# Mutations in a minibinder directed at FhaB

The starting design was an 81-residue minibinder that laid its first two helices, and the loop between them, across strands and adjoining loops of the bacterial FHA domain-containing protein FhaB.

Target sequence: MRAAFLFNKVTNERHPLNQSVSKIGRDQTNNIAIAADHYVSRHHAWVLQMQGAYWVEDLGSTNGTLLNGEILSERRQIAPGDRLTFGKTELIFVVE

Starting design: QIPENAGVLKAIEDQMEPEKPKAQLRIAEFLLEMFEGAEPSYDAEGKRQIKRLKKRIRKAMKKLRRMVRALEDAAGGNDNQ

Predicted starting complex, target first:
């Protein structure tokens, strides 16, 4: 069985992606709460498990979501090693 | 695929007051498109399951559309969030 998570290489935090929907945002009600980054929206993005793959969807965040340095204009499938940026926080998608 | 996609639908359905209903409506539309595209490749049992899921998706979309309309009315329409 493979484990999927978003990894913060600055803090060494691992955020498991173990649900069909993983909610990302500044607010503590998110599964992945990035509370210290004021450039992250309260409800910023979702990571979705669909079709045997992982997808990222920006929820209309103020500062957008970057995938490998490019702004998301629509939901995108992500692959291991991809870099997701929310506000000033970069997380790496990892599957072990 | 049906269990994973159904899990996303359940997450949308479980919100009593959906946050970011415009974005969730886009996700629901994606689920509907995926099930519509996949349905012809399933046997009769799978097709029945997909039809039930599509009905649930449309119900969730109806609720989300009402919420989006209400937000637009409160903001004077056409406000981008």
């Amino acid at each position: 069985m493979r484990a999927a998570f978003l990894f913060n290489k600055v803090t060494n935090e691992r955020h498991p992606l173990n649900q069909s929907v993983s909610k990302i945002g500044r607010d503590q009600t998110n599964n992945i709460a990035i509370a210290a980054d004021h450039y992250v929206s309260r409800h910023h993005a979702w990571v979705l498990q669909m079709q045997g793959a992982y997808w990222v969807e920006d929820l209309g965040s103020t500062n957008g979501t970057l995938l490998n340095g490019e702004i998301l204009s629509e939901r995108r499938q992500i692959a291991p090693g991809d870099r997701l940026t929310f506000g000033k926080t970069e997380l790496i998608f990892v599957v072990e | 695929q049906i269990p994973e996609n159904a899990g996303v639908l359940k997450a949308i359905e479980d919100q009593m007051e959906p946050e970011k209903p415009k974005a969730q409506l886009r996700i629901a539309e994606f689920l509907l498109e995926m099930f519509e595209g996949a349905e012809p490749s399933y046997d009769a049992e799978g097709k029945r399951q997909i039809k039930r899921l599509k009905k649930r998706i449309r119900k969730a979309m109806k609720k989300l559309r009402r919420m989006v309309r209400a937000l637009e009315d409160a903001a004077g329409g056409n406000d981008n969030q």

The first helix lay along target Val21, Met50 and Gln51, the loop passed target His43 and Leu59, and the second helix crossed target Trp46, Leu48 and Glu57. All structures and binding outcomes were computed predictions, not laboratory measurements. Each variant carried mutations in the binder and was compared with the working design, the best so far, which was initially the starting design.

## Tryptophan in place of Arg26

Next to the working design, the variant with tryptophan in place of Arg26 was predicted to bind far worse. From the second helix, arginine had formed a salt bridge with target Glu57 and a hydrogen bond to the backbone of target Asp58. The variant had no reliable placement, plausibly because a neutral ring could not replace that charge pairing.

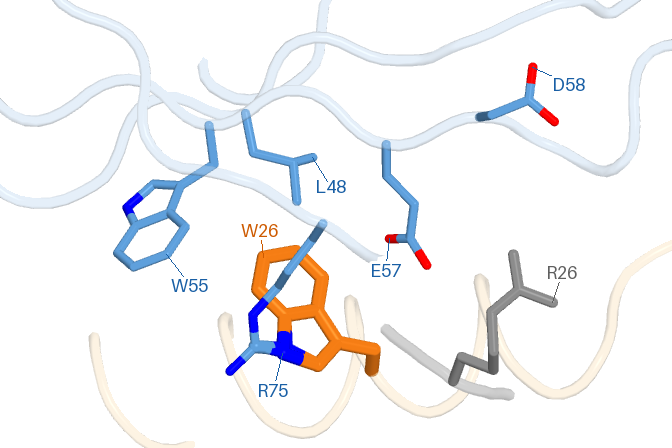
Tryptophan (orange) in place of Arg26 (gray), with target residues including Trp55, Glu57 and Asp58 in blue. The close-ups each come from a single predicted structure, whose polar contacts are dashed; the text counts only contacts that most of the models share.

## Glutamine in place of Ile12, lysine in place of Arg26

With glutamine at position 12 and lysine at 26, predicted binding was much weaker, and the model settled on no clear pose. Ile12, in the first helix, had rested against target Trp46. Either a polar amide beside that ring or the loss of arginine's forked hydrogen-bonding group could have been responsible.

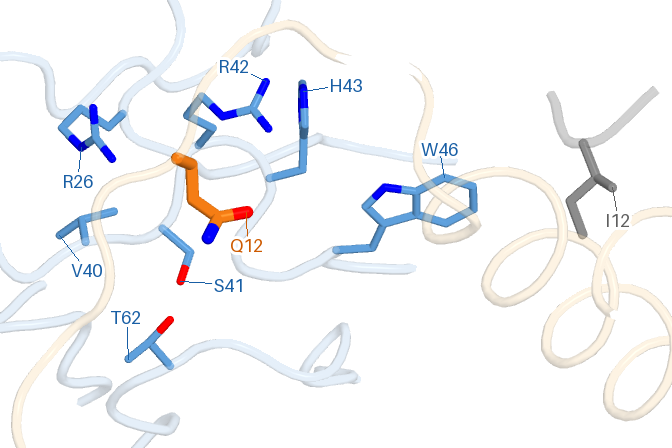
Glutamine in place of Ile12, overlaid on the earlier pose, with target His43, Trp46 and Thr62.

## Arginine in place of Ile12, serine in place of Ile27

The variant with arginine at position 12 and serine at 27 was expected to lose much of its affinity. Both isoleucines had touched target Trp46, and Ile27 also met target Leu48 and Glu57. The pose became uncertain, probably through lost hydrophobic packing, though this pairing could not separate the two effects.

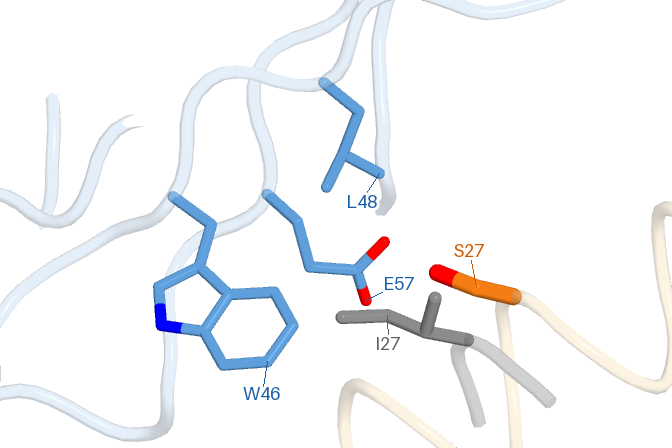
Serine in place of Ile27, overlaid on the earlier pose, with target Trp46, Leu48 and Glu57.

## Leucine in place of Glu4

For leucine in place of Glu4, computed affinity was far lower than the working design's. This first-helix glutamate had hydrogen-bonded to the backbone of target Gln51 and Gly52. A leucine side chain cannot do so, which may explain why no dependable pose emerged.

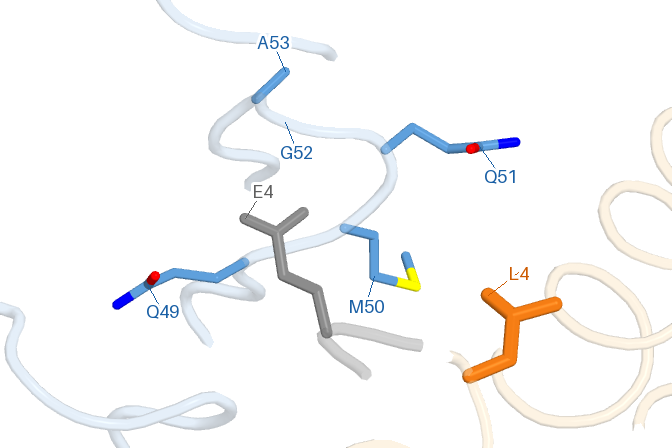
Leucine in place of Glu4, overlaid on the earlier pose, with target Met50, Gln51 and Gly52.

## Leucine in place of Ile12, arginine in place of Lys20

The variant with leucine at position 12 and arginine at 20 was modelled as an equivalent binder and was not retained. Leu12 preserved the contact with target Trp46. In the loop, Arg20 still touched target Leu59 and traded packing against target His43 for hydrogen bonds to the target backbone at His43 and Gly60. Binder Gln1 and Glu19 lost their contacts, perhaps offsetting any gain.

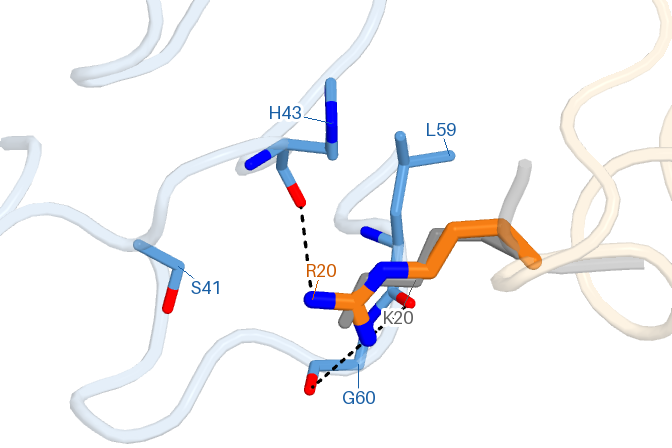
Arginine in place of Lys20, with target His43, Leu59 and Gly60.

## Threonine in place of Val8

With threonine in place of Val8, the variant was predicted to bind worse than the working design. Valine had nestled against target Ser20, Val21 and Met50. Threonine is similar in shape but carries a hydroxyl, so the uncertain pose suggested that this largely nonpolar spot disfavored polarity.

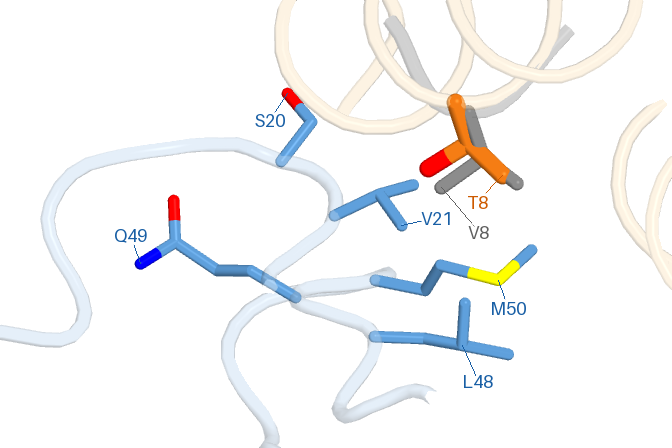
Threonine in place of Val8, with target Ser20, Val21 and Met50.

## Lysine in place of Ile27

Computed binding was far weaker with lysine in place of Ile27. Isoleucine had reached from the second helix to target Trp46, Leu48 and Glu57, whereas the variant could not be placed reliably. Burying a charge probably cost more than any attraction to the target's glutamate repaid.

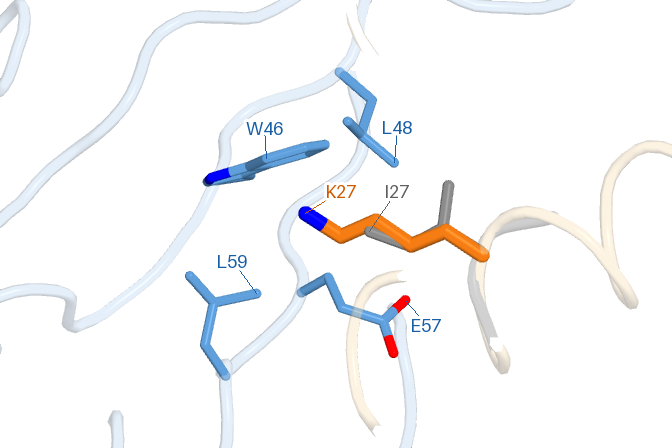
Lysine in place of Ile27, overlaid on the earlier pose, with target Trp46, Leu48 and Glu57.

## Isoleucine in place of Ala23

Isoleucine in place of Ala23 brought a large predicted loss of affinity. This second-helix alanine had sat against target Leu59. Although also hydrophobic, isoleucine left the pose unresolved, suggesting too little room for a branched side chain.

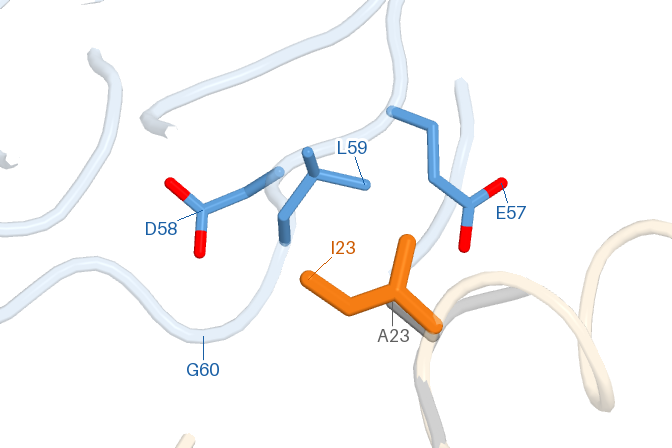
Isoleucine in place of Ala23, overlaid on the earlier pose, with target Asp58, Leu59 and Gly60.

## Asparagine in place of Lys20

For asparagine in place of Lys20, predicted affinity was lower. Lysine had lain along target His43 and Leu59, and the variant gave no trustworthy pose. A short polar amide may have been a poor substitute for that packing in this version of the loop.

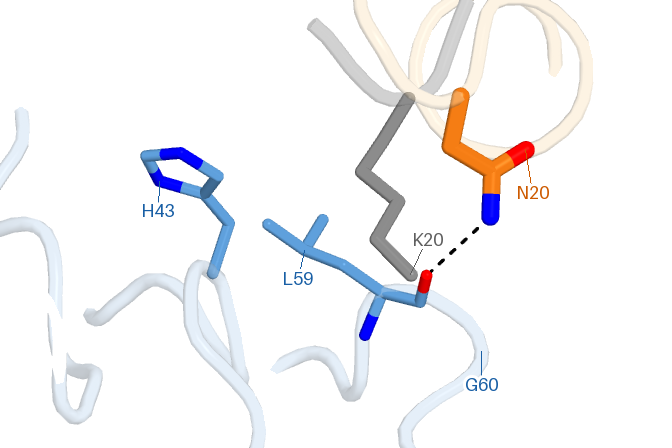
Asparagine in place of Lys20, with target His43, Leu59 and Gly60.

## Arginine in place of Ile12

Arginine in place of Ile12, on its own, made a much weaker predicted binder. No convincing pose remained, consistent with target Trp46 preferring a compact nonpolar neighbor here. This mutation alone could therefore account for the earlier result with Ser27, whose own effect remained unknown.

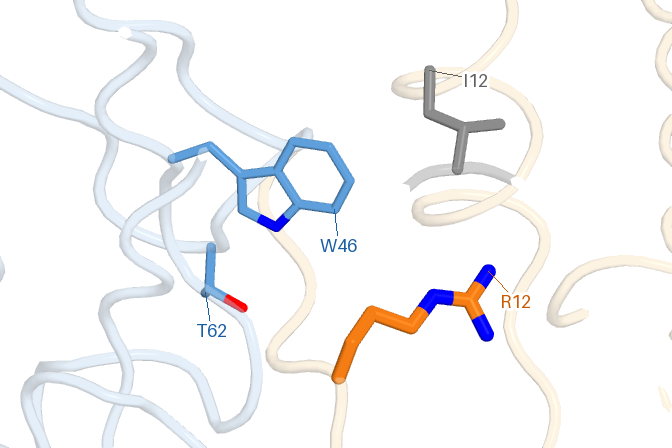
Arginine in place of Ile12, overlaid on the earlier pose, with target Trp46 and Thr62.

## Phenylalanine in place of Asn5

The variant with phenylalanine in place of Asn5 was predicted to bind better and became the working design. A hydrogen bond from the first helix to the backbone of target Gln51 gave way to packing against target Met50 and Gln51, and methionine's flexible, nonpolar side chain likely suited the ring. Binder Glu4 also reached target Met50, binder Ala11 met target Trp46, and binder Lys20 left target His43 while gaining a hydrogen bond to the backbone of target Gly60.

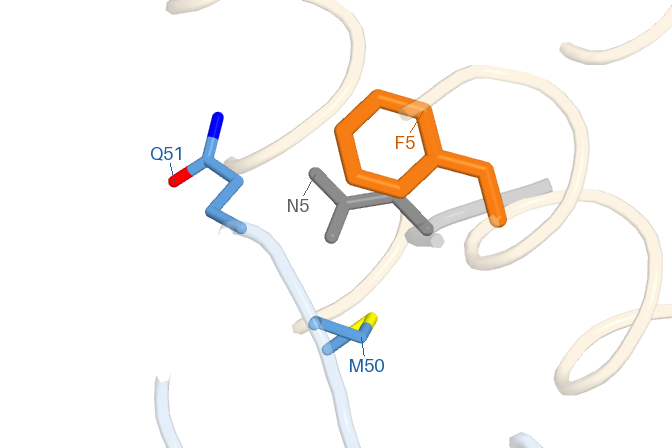
Phenylalanine in place of Asn5, with target Met50 and Gln51.

## Valine in place of Phe35

Modelled binding was far stronger with valine in place of Phe35, and the mutation was carried forward alongside Phe5. Neither side chain at this second-helix position touched the target consistently. Binder Gln15 gained a hydrogen bond to target Lys23 and contact with target Trp46, while binder Glu19, Lys20 and Leu31 lost packing against target His43, Leu59 and Met50, respectively. These contacts did not explain so large a gain; the helices may have settled differently.

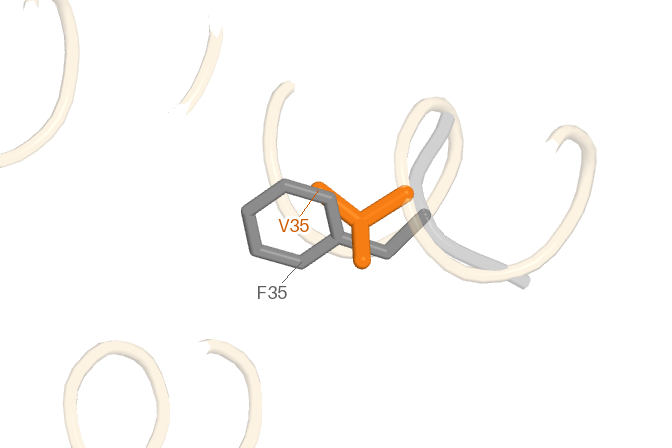
Valine in place of Phe35, with no target residue near enough to show.

## Tryptophan in place of Ala23, threonine in place of Phe30

With tryptophan at position 23 and threonine at 30, expected affinity fell sharply. Ala23 had fitted against target Leu59, and Phe30 had covered target Leu48, Met50, Trp55 and Arg75. Crowding at the first site, lost aromatic packing at the second, or both could explain why the pose became unreliable.

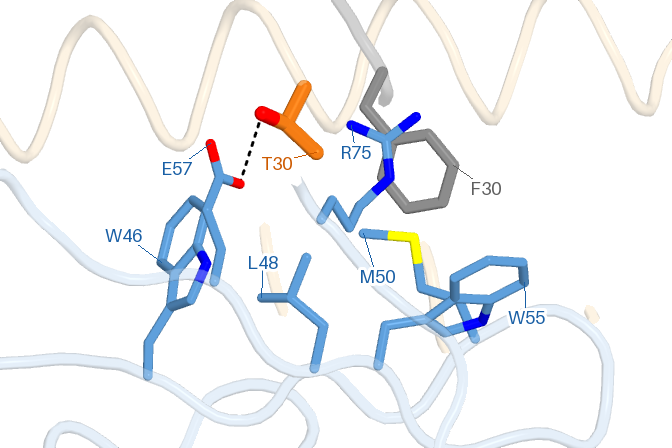
Threonine in place of Phe30, with target Leu48, Met50, Trp55 and Arg75.

## Asparagine in place of Gln15

For asparagine in place of Gln15, computed affinity was similar, and the working design kept glutamine. The shorter loop residue still touched target Trp46 but lost the hydrogen bond to target Lys23, suggesting that this bond contributed little.

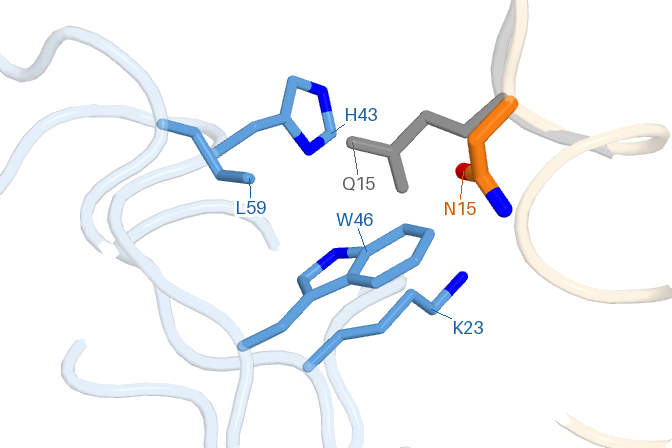
Asparagine in place of Gln15, with target Lys23 and Trp46.

## Valine in place of Glu19, leucine in place of Gln24

The variant with valine at position 19 and leucine at 24 was a stronger predicted binder, and both mutations entered the working design. Glu19 had made no lasting contact, whereas Val19 leaned on target His43 and Leu59. Gln24 had only grazed target Trp46 and Leu59, whereas Leu24 packed against the tryptophan. Binder Pro18 also met target His43, and binder Gln15 exchanged its hydrogen bond to target Lys23 for packing. Broader nonpolar contact probably helped, but neither mutation was tested alone.

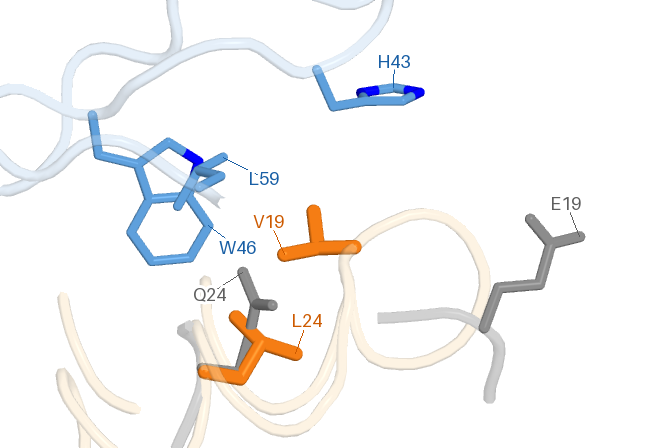
Valine in place of Glu19 and leucine in place of Gln24, with the old binder overlaid on the new pose beside target His43, Trp46 and Leu59.

## Serine in place of Gln15

With serine in place of Gln15, the variant was predicted to bind about equally well and was not adopted. Serine hydrogen-bonded to target Lys23, where glutamine had packed, and kept the contact with target Trp46. Again, that bond appeared to matter little.

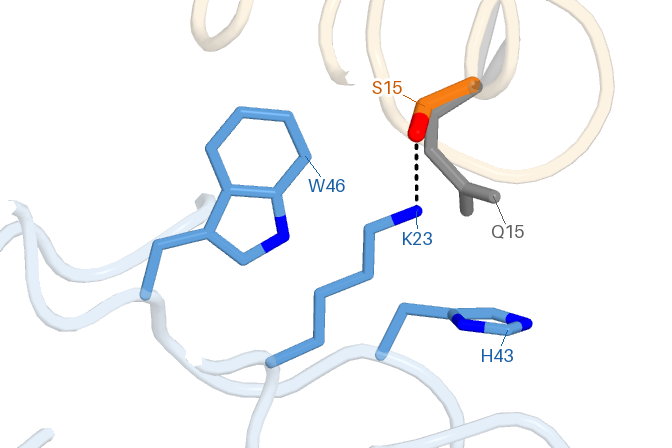
Serine in place of Gln15, with target Lys23, His43 and Trp46.

## Isoleucine in place of Leu24

Predicted binding was weaker with isoleucine in place of Leu24, so leucine stayed. Both isomers touched target Trp46, but binder Ile12, Gln15 and Pro18 lost their contacts with target Trp46, Lys23 and His43, respectively. Branching closer to the backbone may have displaced these neighbors.

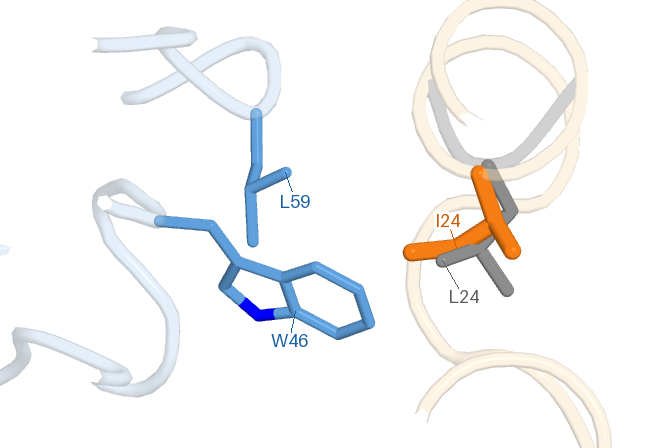
Isoleucine in place of Leu24, with target Trp46 and Leu59.

## Arginine in place of Gln1

The variant with arginine in place of Gln1 was expected to keep about the same affinity, and the working design was unchanged. Both residues only brushed target Gln51, consistent with a loosely engaged chain end.

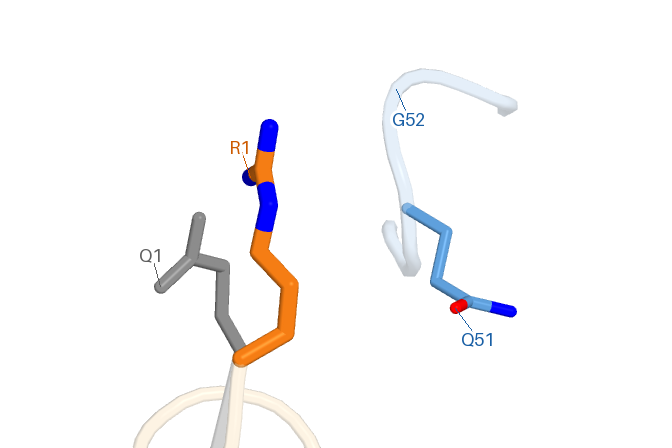
Arginine in place of Gln1, with target Gln51 and Gly52.

## Proline in place of Lys20

For proline in place of Lys20, predicted affinity was similar, and lysine was kept. Lysine had touched target Gly60 and hydrogen-bonded to its backbone, whereas proline merely skimmed target Leu59. Asparagine had been costly here earlier, so proline's rigidity, or the loop's newer contacts through Pro18 and Val19, may have compensated.

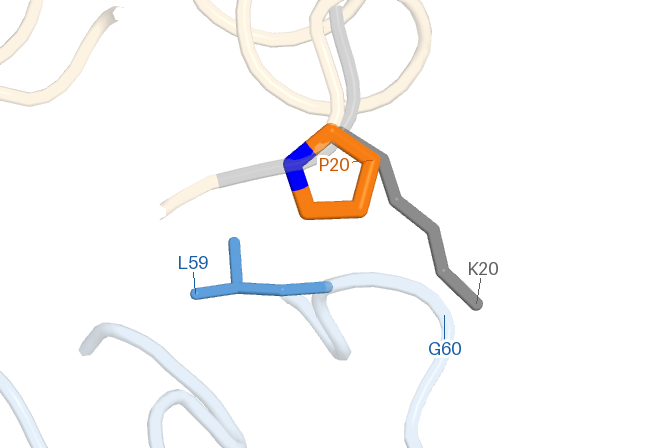
Proline in place of Lys20, with target Leu59 and Gly60.

## The final design and what the predictions favored

The best design carried phenylalanine in place of Asn5, valine in place of Glu19, leucine in place of Gln24 and valine in place of Phe35. It was predicted to bind far better than the starting design, with a confidently modelled interface.

Final design: QIPEFAGVLKAIEDQMEPVKPKALLRIAEFLLEMVEGAEPSYDAEGKRQIKRLKKRIRKAMKKLRRMVRALEDAAGGNDNQ

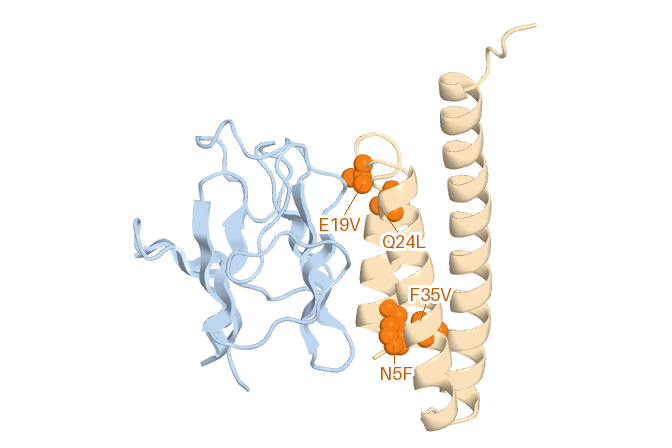
The final complex, with the target pale blue, the binder pale orange and the side chains that differ from the start as orange spheres.

The predictions favored a closely fitted nonpolar face over target Trp46, Leu48, Met50 and Leu59. On the binder, this meant an aromatic ring at position 5, valine at 8, isoleucine or leucine at 12, a small residue at 23 and isoleucine at 27. Val19 and Leu24 helped as a pair, and Phe30 made broad contacts, though it was never changed alone. The favored polar anchors were Glu4, against the target backbone at Gln51, and Arg26, paired with target Glu57. Away from the contacts, valine was strongly preferred to phenylalanine at 35.

Binder positions 1 and 15 tolerated the mutations tried, while tolerance at 20 varied with the residue or its surroundings. The predictions argued against removing either polar anchor, adding a hydroxyl at 8, placing positive charge at 12 or 27, adding bulk at 23, or exchanging leucine for isoleucine at 24.